Target, a bacterial microcompartment domain-containing protein from Bacillota: MTYGAFGLVEVLGEANAVLVLDRMLKTAEVFYETQDTKCGGHALIFVSGSVSAVTAAVESVKLAPPCKVFQTAVISNPSQEMVQIVEGFKARNKSKRAYEKGQQPYGKLSFFDFMLLW

Starting binder, a 122-residue nanobody (VHH): QVQLVESGGGSVQPGESLRLSCQASGRIPPLYQMAWYRQAPGKQRELVARIASSGTANYGDSAWGRFTISRDNTRNTVYLQMTSLNVEDTAVYYCNGISITLGLDGGILDYWGRGTQVTVSS

The two are predicted to dock like this:
Amino acid sequence: MTYGAFGLVEVLGEANAVLVLDRMLKTAEVFYETQDTKCGGHALIFVSGSVSAVTAAVESVKLAPPCKVFQTAVISNPSQEMVQIVEGFKARNKSKRAYEKGQQPYGKLSFFDFMLLW
Amino acid sequence: QVQLVESGGGSVQPGESLRLSCQASGRIPPLYQMAWYRQAPGKQRELVARIASSGTANYGDSAWGRFTISRDNTRNTVYLQMTSLNVEDTAVYYCNGISITLGLDGGILDYWGRGTQVTVSS
């Protein structure tokens, strides 16, 4: 798959990841790709789209941040090597997801998981 | 337990069409985007098509011009209409959906189906 751009936004915690992703999805025609989680709870959110769409989405969270935003980046016309790195993150995340194997993720209970458990 | 359930797979001859469906078993939260992926034997899983909550669609290289992703809000279902099928389209097709979980322990969740087999052979 060919990508016009990647947008990266670093935040602390899953709730903040939700806030910035929601803002980006509402601002421009971008798609969620994956997230990478660091020790200490930092999340790096990856989105993709055209250069203009990704730029608009990332700028929206920089100019009027819905939470504390640490780092951002827009990678225009990413190299094949950069695409492989992003696809590698996606593959690792998919292999760790319990839903691919019919199980709910241990220790990652969400608001919707509470609703689904009744 | 929430699962995405694919249907509509099967065996067809080259040039024929199939329509895949994907529906949640149980209650599923609003999905911001949904996608169809496929995995042929010995190959990596690849994106076929995806659709944003706005209805905007994005297609992988293998699907361009032949496949259409769509949603039916009244049936809470996502479809993949496949036309002009050829042998290289033989794969297991997986439904994927992304939800955003709100609240104190908010997060981003991927939902995956178990897959449906599509086989194209003469």
């Amino acid at each position: 798959m060919t990508y016009g751009a990647f947008g990266l936004v670093e935040v602390l915690g899953e709730a903040n990841a939700v806030l910035v992703l929601d803002r980006m999805l509402k601002t421009a025609e971008v798609f969620y790709e994956t997230q990478d989680t660091k020790c200490g709870g930092h999340a790096l959110i990856f989105v993709s789209g055209s250069v203009s769409a990704v730029t608009a989405a990332v700028e929206s969270v920089k100019l009027a941040p819905p939470c504390k935003v640490f780092q951002t980046a827009v990678i225009s016309n990413p190299s094949q090597e950069m695409v492989q790195i992003v696809e590698g993150f996606k593959a690792r995340n998919k292999s760790k997801r319990a839903y691919e194997k019919g199980q709910q993720p241990y220790g990652k209970l969400s608001f919707f998981d509470f609703m689904l458990l009744w | 337990q929430v699962q995405l359930v694919e249907s509509g797979g099967g065996s067809v001859q080259p040039g024929e069409s199939l329509r895949l469906s994907c529906q949640a078993s149980g209650r599923i939260p609003p999905l911001y985007q949904m996608a169809w992926y496929r995995q042929a034997p010995g190959k990596q899983r690849e994106l076929v098509a995806r659709i944003a909550s706005s209805g905007t669609a994005n297609y992988g290289d293998s699907a361009w011009g032949r496949f259409t992703i769509s949603r039916d809000n009244t049936r809470n279902t996502v479809y993949l209409q496949m036309t002009s099928l050829n042998v290289e389209d033989t794969a297991v097709y997986y439904c994927n959906g992304i939800s955003i979980t709100l609240g104190l322990d908010g997060g981003i969740l991927d939902y995956w189906g178990r897959g449906t087999q599509v086989t194209v052979s003469s």

The site spanned a target helix carrying Val18, Leu21, Asp22 and Leu25, and the adjacent loop and strand from Glu29 to Glu33. The binder's CDR2 lay against the loop and strand, while CDR1 and CDR3 reached both strand and helix. Residues are numbered sequentially along each chain, not by an antibody scheme.

All structures and binding effects here were computed, and none was measured. Each variant was built on the best design so far, called the working design, and compared with it.

## Variant 1: D110E and Y111F

In the binder's CDR3, Asp110 grazed target Tyr32 and Arg97, and Tyr111 had no steady contact. For this variant, we'd expect binding on par with the starting design's, so neither change was kept. The binder shifted and Glu110 rested against target Lys94, while Phe111 made no lasting contact. Both changes largely preserved side-chain chemistry, which may explain the tolerance.

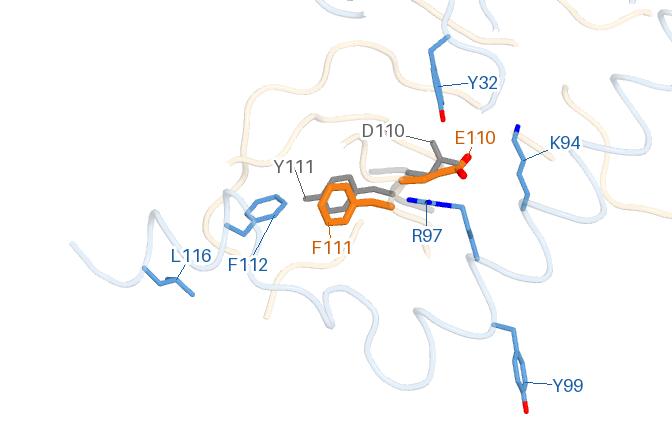
D110E and Y111F near target Tyr32, Lys94 and Arg97, with old side chains gray, new ones orange and target residues blue. Here and below, any dashes link polar atoms that lie close in one sampled model; the text goes by what most predictions agree on, which may be fewer bonds.

## Variant 2: Y32F and L104V

The binder's Tyr32, in CDR1, hydrogen-bonded to target Asp22 and packed against Leu25. Leu104, in CDR3, had no steady contact. Per the model, the pair probably boosted affinity, and this became the working design.

In a shifted pose, Phe32 gave up the hydrogen bond but nestled among target Leu21, Leu25 and Tyr32. Val104 stayed uninvolved, and binder Thr56 gained contact with target Phe31. Losing the hydroxyl plausibly suited the ring to this nonpolar patch, though that change was not tested alone.

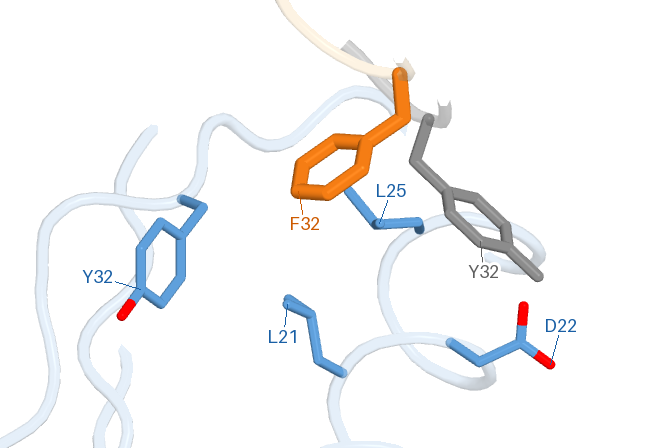
Y32F with target Leu21, Asp22, Leu25 and Tyr32.

## Variant 3: P29L and R50H

Binder Pro29, in CDR1, had no regular partner. Arg50, in CDR2, lay on target Phe31, formed a salt bridge with Glu33 and hydrogen-bonded to Ser48, despite the like charge of Lys90 nearby. The variant was predicted to bind far worse and was dropped. It could not be placed reliably on the target. Histidine is shorter than arginine and mostly uncharged, so it likely could not replace those polar contacts.

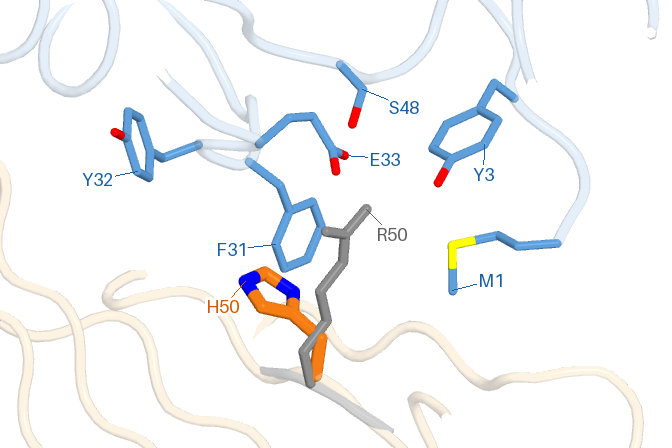
R50H laid onto the working design's pose, with target Phe31, Glu33 and Ser48.

## Variant 4: L31I and T56S

Binder Leu31, in CDR1, had no lasting contact, while Thr56, in CDR2, hydrogen-bonded to target Glu29 and leaned on Phe31. Following these changes, predicted binding was reduced, and neither was kept. Ile31 was likewise uninvolved. Ser56 retained the hydrogen bond but lost the packing, suggesting that threonine's methyl group was useful.

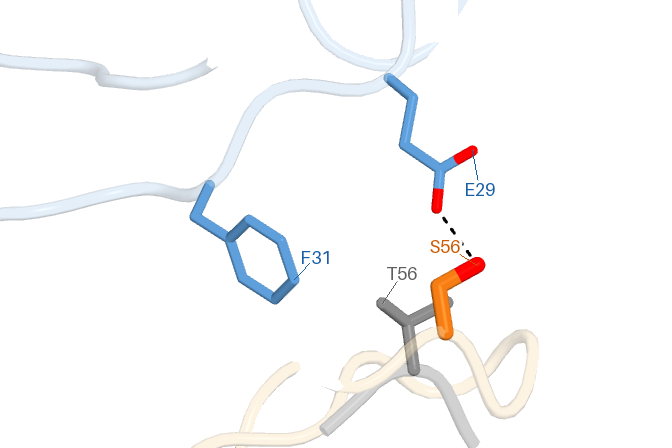
T56S with target Glu29 and Phe31.

## Variant 5: N58V and Y111I

The binder's Asn58, in CDR2, packed against target Met1 and Phe31, whereas Tyr111 had no steady partner. We'd expect much weaker binding than the working design's, so the variant was set aside.

Val58 kept only Phe31, and Ile111 brushed target Tyr106. The binder moved, gaining a hydrogen bond from its Tyr37 to target Lys90 but pulling its Thr56 off Glu29 and Phe31. Its Arg45 also approached target Lys94. The loosened CDR2 and possible charge repulsion may both have contributed.

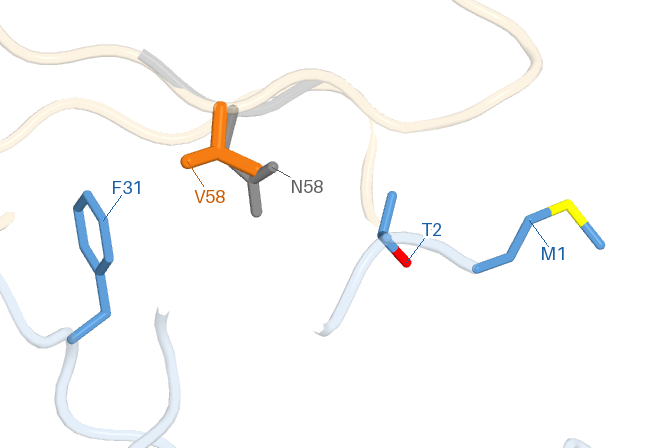
N58V with target Met1, Thr2 and Phe31.

## Variant 6: L102V and Y111L

In the binder's CDR3, Leu102 just reached target Val18, and Tyr111 had no regular contact. The model suggested that these changes lowered affinity, and they were discarded. Neither new side chain engaged the target steadily. The shifted pose again put binder Arg45 near target Lys94, a possible penalty, but the contacts explained little else.

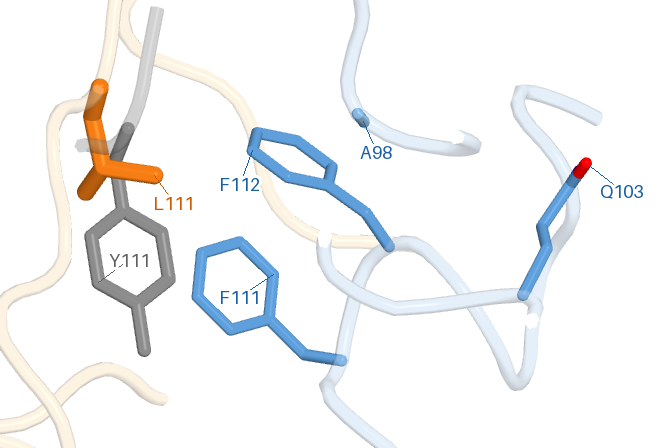
Y111L with target Ala98, Gln103, Phe111 and Phe112.

## Variant 7: R50L and D105E

Binder Arg50 engaged target Phe31, Glu33 and Ser48, and Asp105, in CDR3, skimmed target Lys96. This variant was predicted to bind far worse and was not kept. No dependable pose emerged. Leucine can form neither a salt bridge nor a side-chain hydrogen bond, making R50L a likelier cause than the mild D105E.

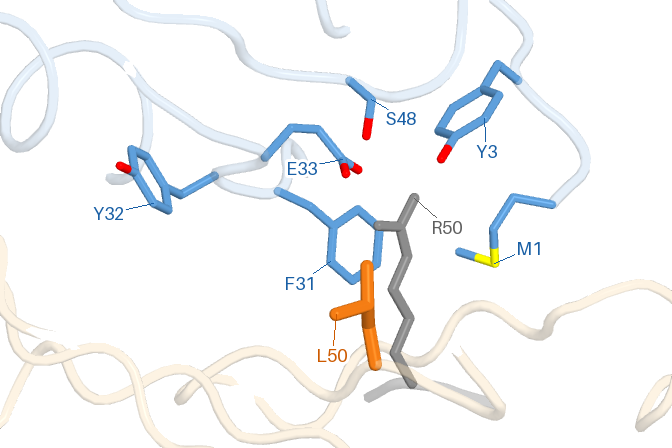
R50L with target Phe31, Glu33 and Ser48.

## Variant 8: I51L and D110N

Binder Ile51, in CDR2, lightly touched target Phe31, and Asp110 now rested on target Arg97. After these changes, modelled binding was reduced, so the working design stood. Leu51 touched Phe31 just as lightly, Asn110 let go of Arg97, and a shift broke binder Ser54's hydrogen bond to target Glu29. Removing a negative charge beside an arginine may have accounted for part of the loss.

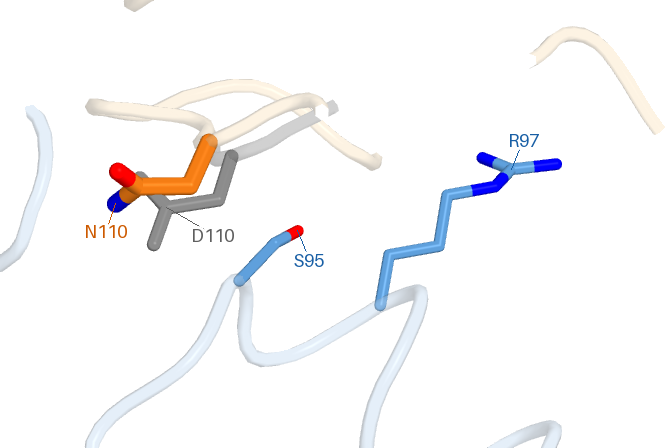
D110N with target Ser95 and Arg97.

## Variant 9: F32Y and T56V

The binder's Phe32 sat among target Leu21, Leu25 and Tyr32, and its Thr56 contacted Glu29 and Phe31. We'd expect this variant to bind much more weakly, and it was dropped.

In the altered pose, the restored tyrosine kept only Leu25. Val56 touched Glu29 without hydrogen-bonding to it, and left Phe31. Valine resembles threonine in shape but lacks the hydroxyl, so it probably made a poor neighbour for the carboxylate, compounding the lost ring packing.

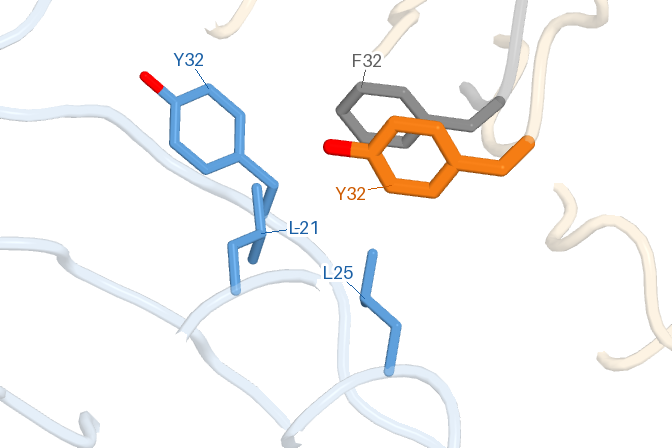
F32Y with target Leu21, Leu25 and Tyr32.

## Variant 10: I100R and Y111L

In the binder's CDR3, Ile100 packed against target Val18 and Leu21, while Tyr111 had no steady contact. Per the model, the pair probably lowered affinity, and it was not carried forward. The binder shifted, leaving Arg100 on Val18 alone with no salt bridge, and Leu111 grazing target Gln103. An unpaired charge on a nonpolar surface could have been costly, but Y111L had also appeared in variant 6, likewise predicted to be weaker.

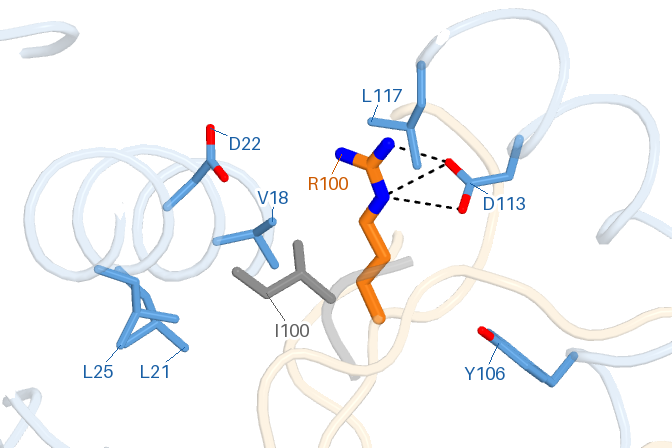
I100R with target Val18, Leu21, Asp22 and Leu25.

## Variant 11: L31F and F32Y

In the binder's CDR1, Leu31 had no regular partner, and Phe32 contacted target Leu21, Leu25 and Tyr32. The variant was expected to bind the target worse and was discarded.

The binder's new Phe31 found no partner either. Its Tyr32 recovered the hydrogen bond to target Asp22 but packed only on Leu25, and binder Ser54 and Thr56 lost contacts with target Glu29 and Phe31, respectively. The hydrogen bond apparently did not compensate.

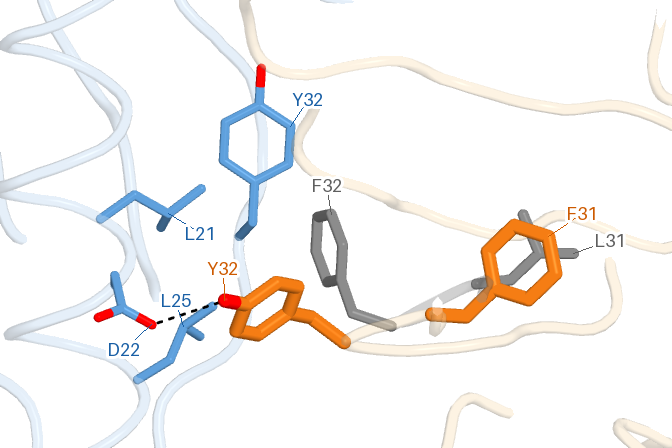
L31F and F32Y with target Leu21, Asp22, Leu25 and Tyr32.

## Variant 12: P30D and A52L

Binder Pro30, in CDR1, had no lasting contact, and Ala52, in CDR2, only just reached target Phe31. Following these changes, predicted binding was enhanced, and both entered the working design. Leu52 spread across target Glu29, Val30 and Phe31, while Asp30 remained uninvolved. The larger side chain likely filled space that alanine had left empty, although an indirect effect of P30D could not be excluded.

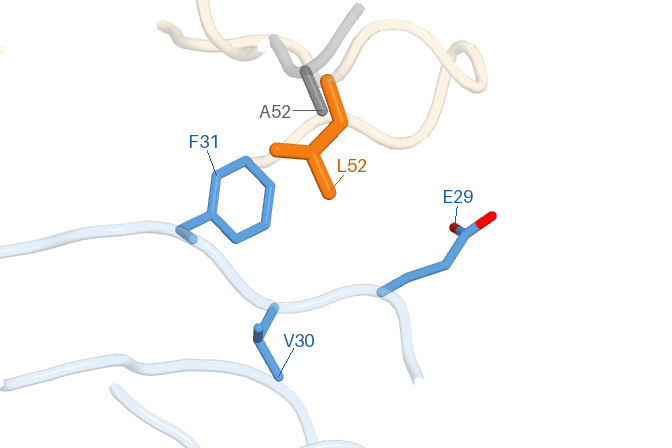
A52L with target Glu29, Val30 and Phe31.

## Variant 13: L52W and G107R

Binder Leu52 covered target Glu29, Val30 and Phe31, and Gly107, in CDR3, brushed target Glu14 and Val18. We'd expect binding far weaker than the working design's, so both changes were dropped. The complex could not be modelled with confidence. Tryptophan may have overfilled the space that leucine occupied, or arginine may have disturbed a loop that relied on glycine's small size and flexibility.

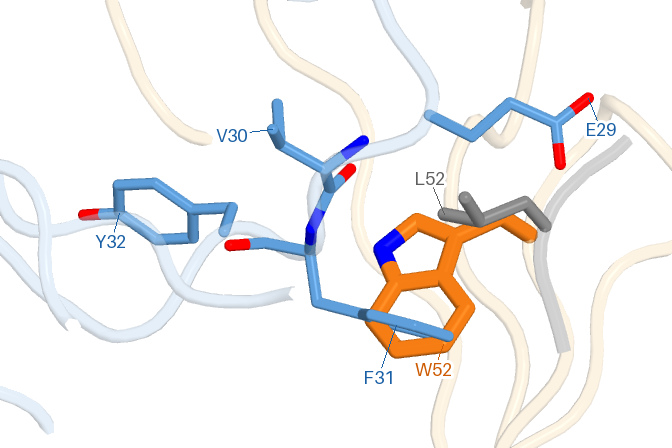
L52W laid onto the working design's pose, with target Glu29, Val30, Phe31 and Tyr32.

## Variant 14: F32L and I108A

The binder's Phe32 and its CDR3 residue Ile108 both packed against target Leu21 and Tyr32, with Phe32 also reaching Leu25. The model indicated a large fall in affinity, and the variant was set aside. As the binder moved, Leu32 kept only Leu25, and Ala108 merely skimmed target Arg97 and Lys101. Shrinking both side chains probably left their shared hydrophobic patch poorly covered.

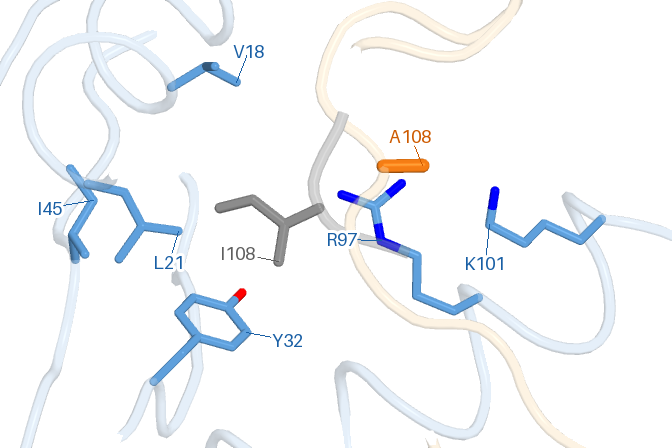
I108A with target Leu21, Tyr32, Arg97 and Lys101.

## Variant 15: Q33N and I51P

Binder Gln33, in CDR1, lay on target Phe31 and hydrogen-bonded to the backbone of target Tyr32. Ile51 grazed Phe31. This variant was predicted to bind much worse and was not kept. Its placement was too uncertain to read contacts from. Asparagine may have been too short to reach the target backbone, and proline, lacking a backbone NH, may have distorted the strand leading into the CDR2 loop.

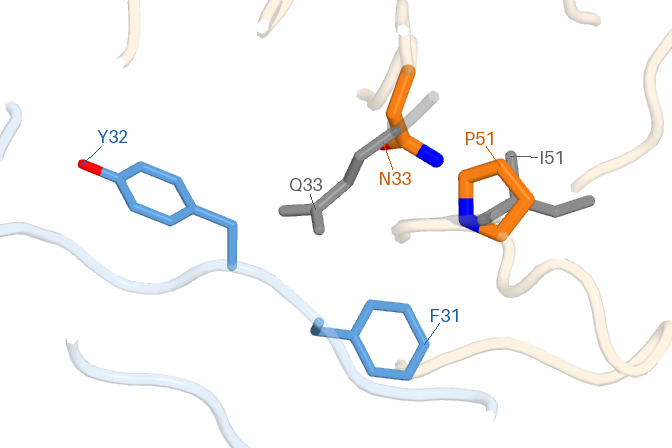
Q33N and I51P laid onto the working design's pose, with target Phe31 and Tyr32.

## Variant 16: I51P and I98A

Binder Ile51 lightly touched target Phe31, and Ile98, in CDR3, packed against target Tyr32. With these changes, computed binding was sharply reduced, and the working design stood. Again there was no reliable pose. The proline shared with variant 15 was a natural suspect, but alanine would also have removed nonpolar bulk beside the target's ring.

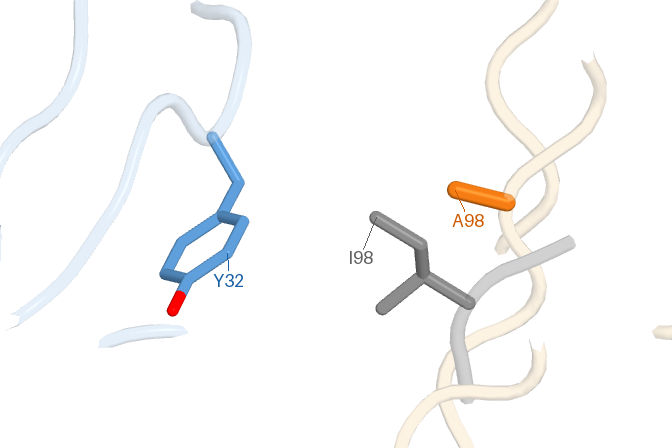
I98A with target Tyr32.

## Variant 17: R50I and I98L

Binder Arg50 contacted target Phe31, Glu33 and Ser48, and Ile98 rested on target Tyr32. For this variant, we'd expect far weaker binding, so it was discarded. It produced no trustworthy pose. I98L preserved size and hydrophobicity, which pointed to arginine's lost polar contacts as the likelier cause.

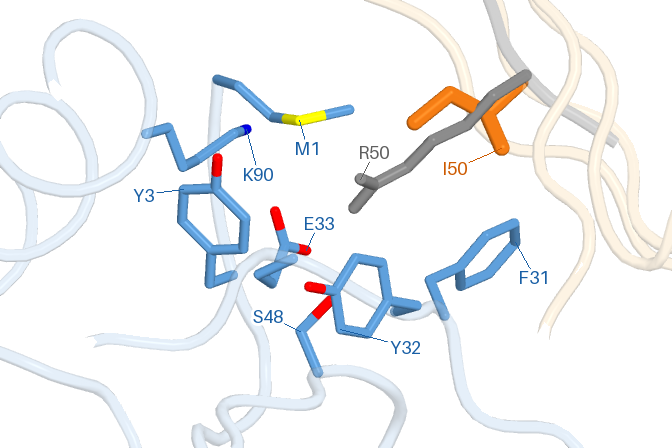
R50I laid onto the working design's pose, with target Phe31, Glu33, Ser48 and Lys90.

## Variant 18: R50H and I108T

Binder Arg50 had the same partners as before, and Ile108 lay against target Leu21 and Tyr32. Per the model, the pair probably lowered affinity greatly, and neither change was kept.

His50 retained Phe31 but lost Glu33 and Ser48. Thr108 left Leu21, stayed on target Tyr32 and hydrogen-bonded to it and to Gln35. The accompanying shift broke binder Asp110's salt bridge with target Arg97 and binder Asp61's hydrogen bond to the target Met1 backbone. The new hydrogen bonds seemingly could not offset the lost charge pairs and packing.

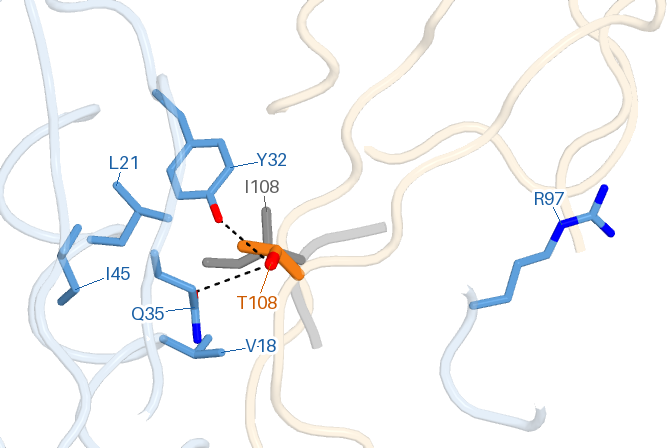
I108T with target Leu21, Tyr32 and Gln35.

## Variant 19: I100R and G106P

In the binder's CDR3, Ile100 now packed against target Val18, Leu21 and Asp22, and Gly106 brushed target Glu14. The variant was predicted to bind the target better and became the working design.

In a shifted pose, Arg100 lay along target Leu25 and formed a salt bridge with Asp22. Pro106 settled on target Ala15 and Val18, and binder Leu102 gained contact with Asp22. Arginine had found no such charge partner in variant 10, so its value seemed to depend on context. Proline may have stiffened the loop in a suitable shape, though neither change was isolated.

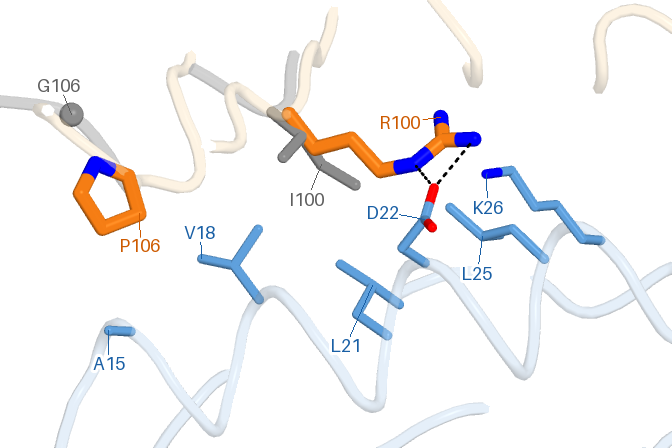
I100R and G106P with target Ala15, Val18, Asp22 and Leu25.

## The resulting design

The best design overall was variant 19: QVQLVESGGGSVQPGESLRLSCQASGRIPDLFQMAWYRQAPGKQRELVARILSSGTANYGDSAWGRFTISRDNTRNTVYLQMTSLNVEDTAVYYCNGISRTLGVDPGILDYWGRGTQVTVSS

It carried P30D, Y32F, A52L, I100R, L104V and G106P. Its interface was modelled with confidence, and it was predicted to bind far better than the starting nanobody.

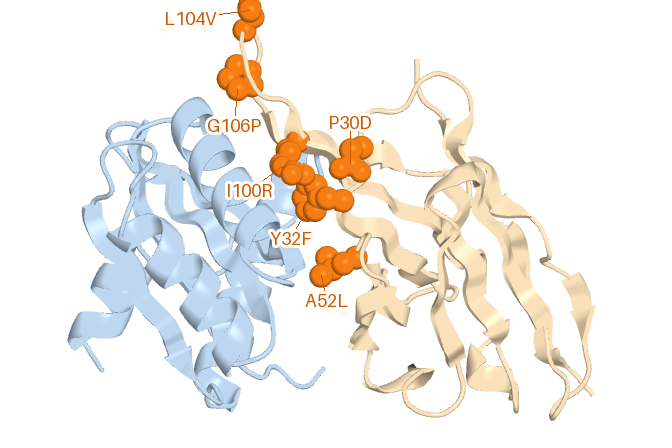
The final complex, with the target pale blue, the binder pale orange and side chains that differ from the start as orange spheres.

## What the predictions favored

Along the target's loop and strand, the predictions favored binder Arg50, which paired with Glu33, hydrogen-bonded to Ser48 and covered Phe31. Every variant replacing it fared far worse, though each carried a second change. Nearby, they favored a medium-sized hydrophobe at binder position 52, hydroxyls at 54 and 56 for target Glu29, and retention of Gln33 and Asn58 against target Phe31.

The patch formed by target Leu21, Leu25 and Tyr32 suited nonpolar bulk: phenylalanine at binder position 32 and isoleucines at 98 and 108. Proline at 106 covered target Ala15 and Val18. Charges appeared useful when paired, as with binder Arg100 at target Asp22 and binder Asp110 at target Arg97.

The predictions argued against shrinking the side chains on that patch, restoring the hydroxyl at binder position 32, or bringing binder Arg45 near target Lys94. Proline at binder position 51, tryptophan at 52, arginine at 107 and aliphatic residues at 111 appeared only in variants predicted to be weaker and would be best avoided, although their separate effects remained unresolved.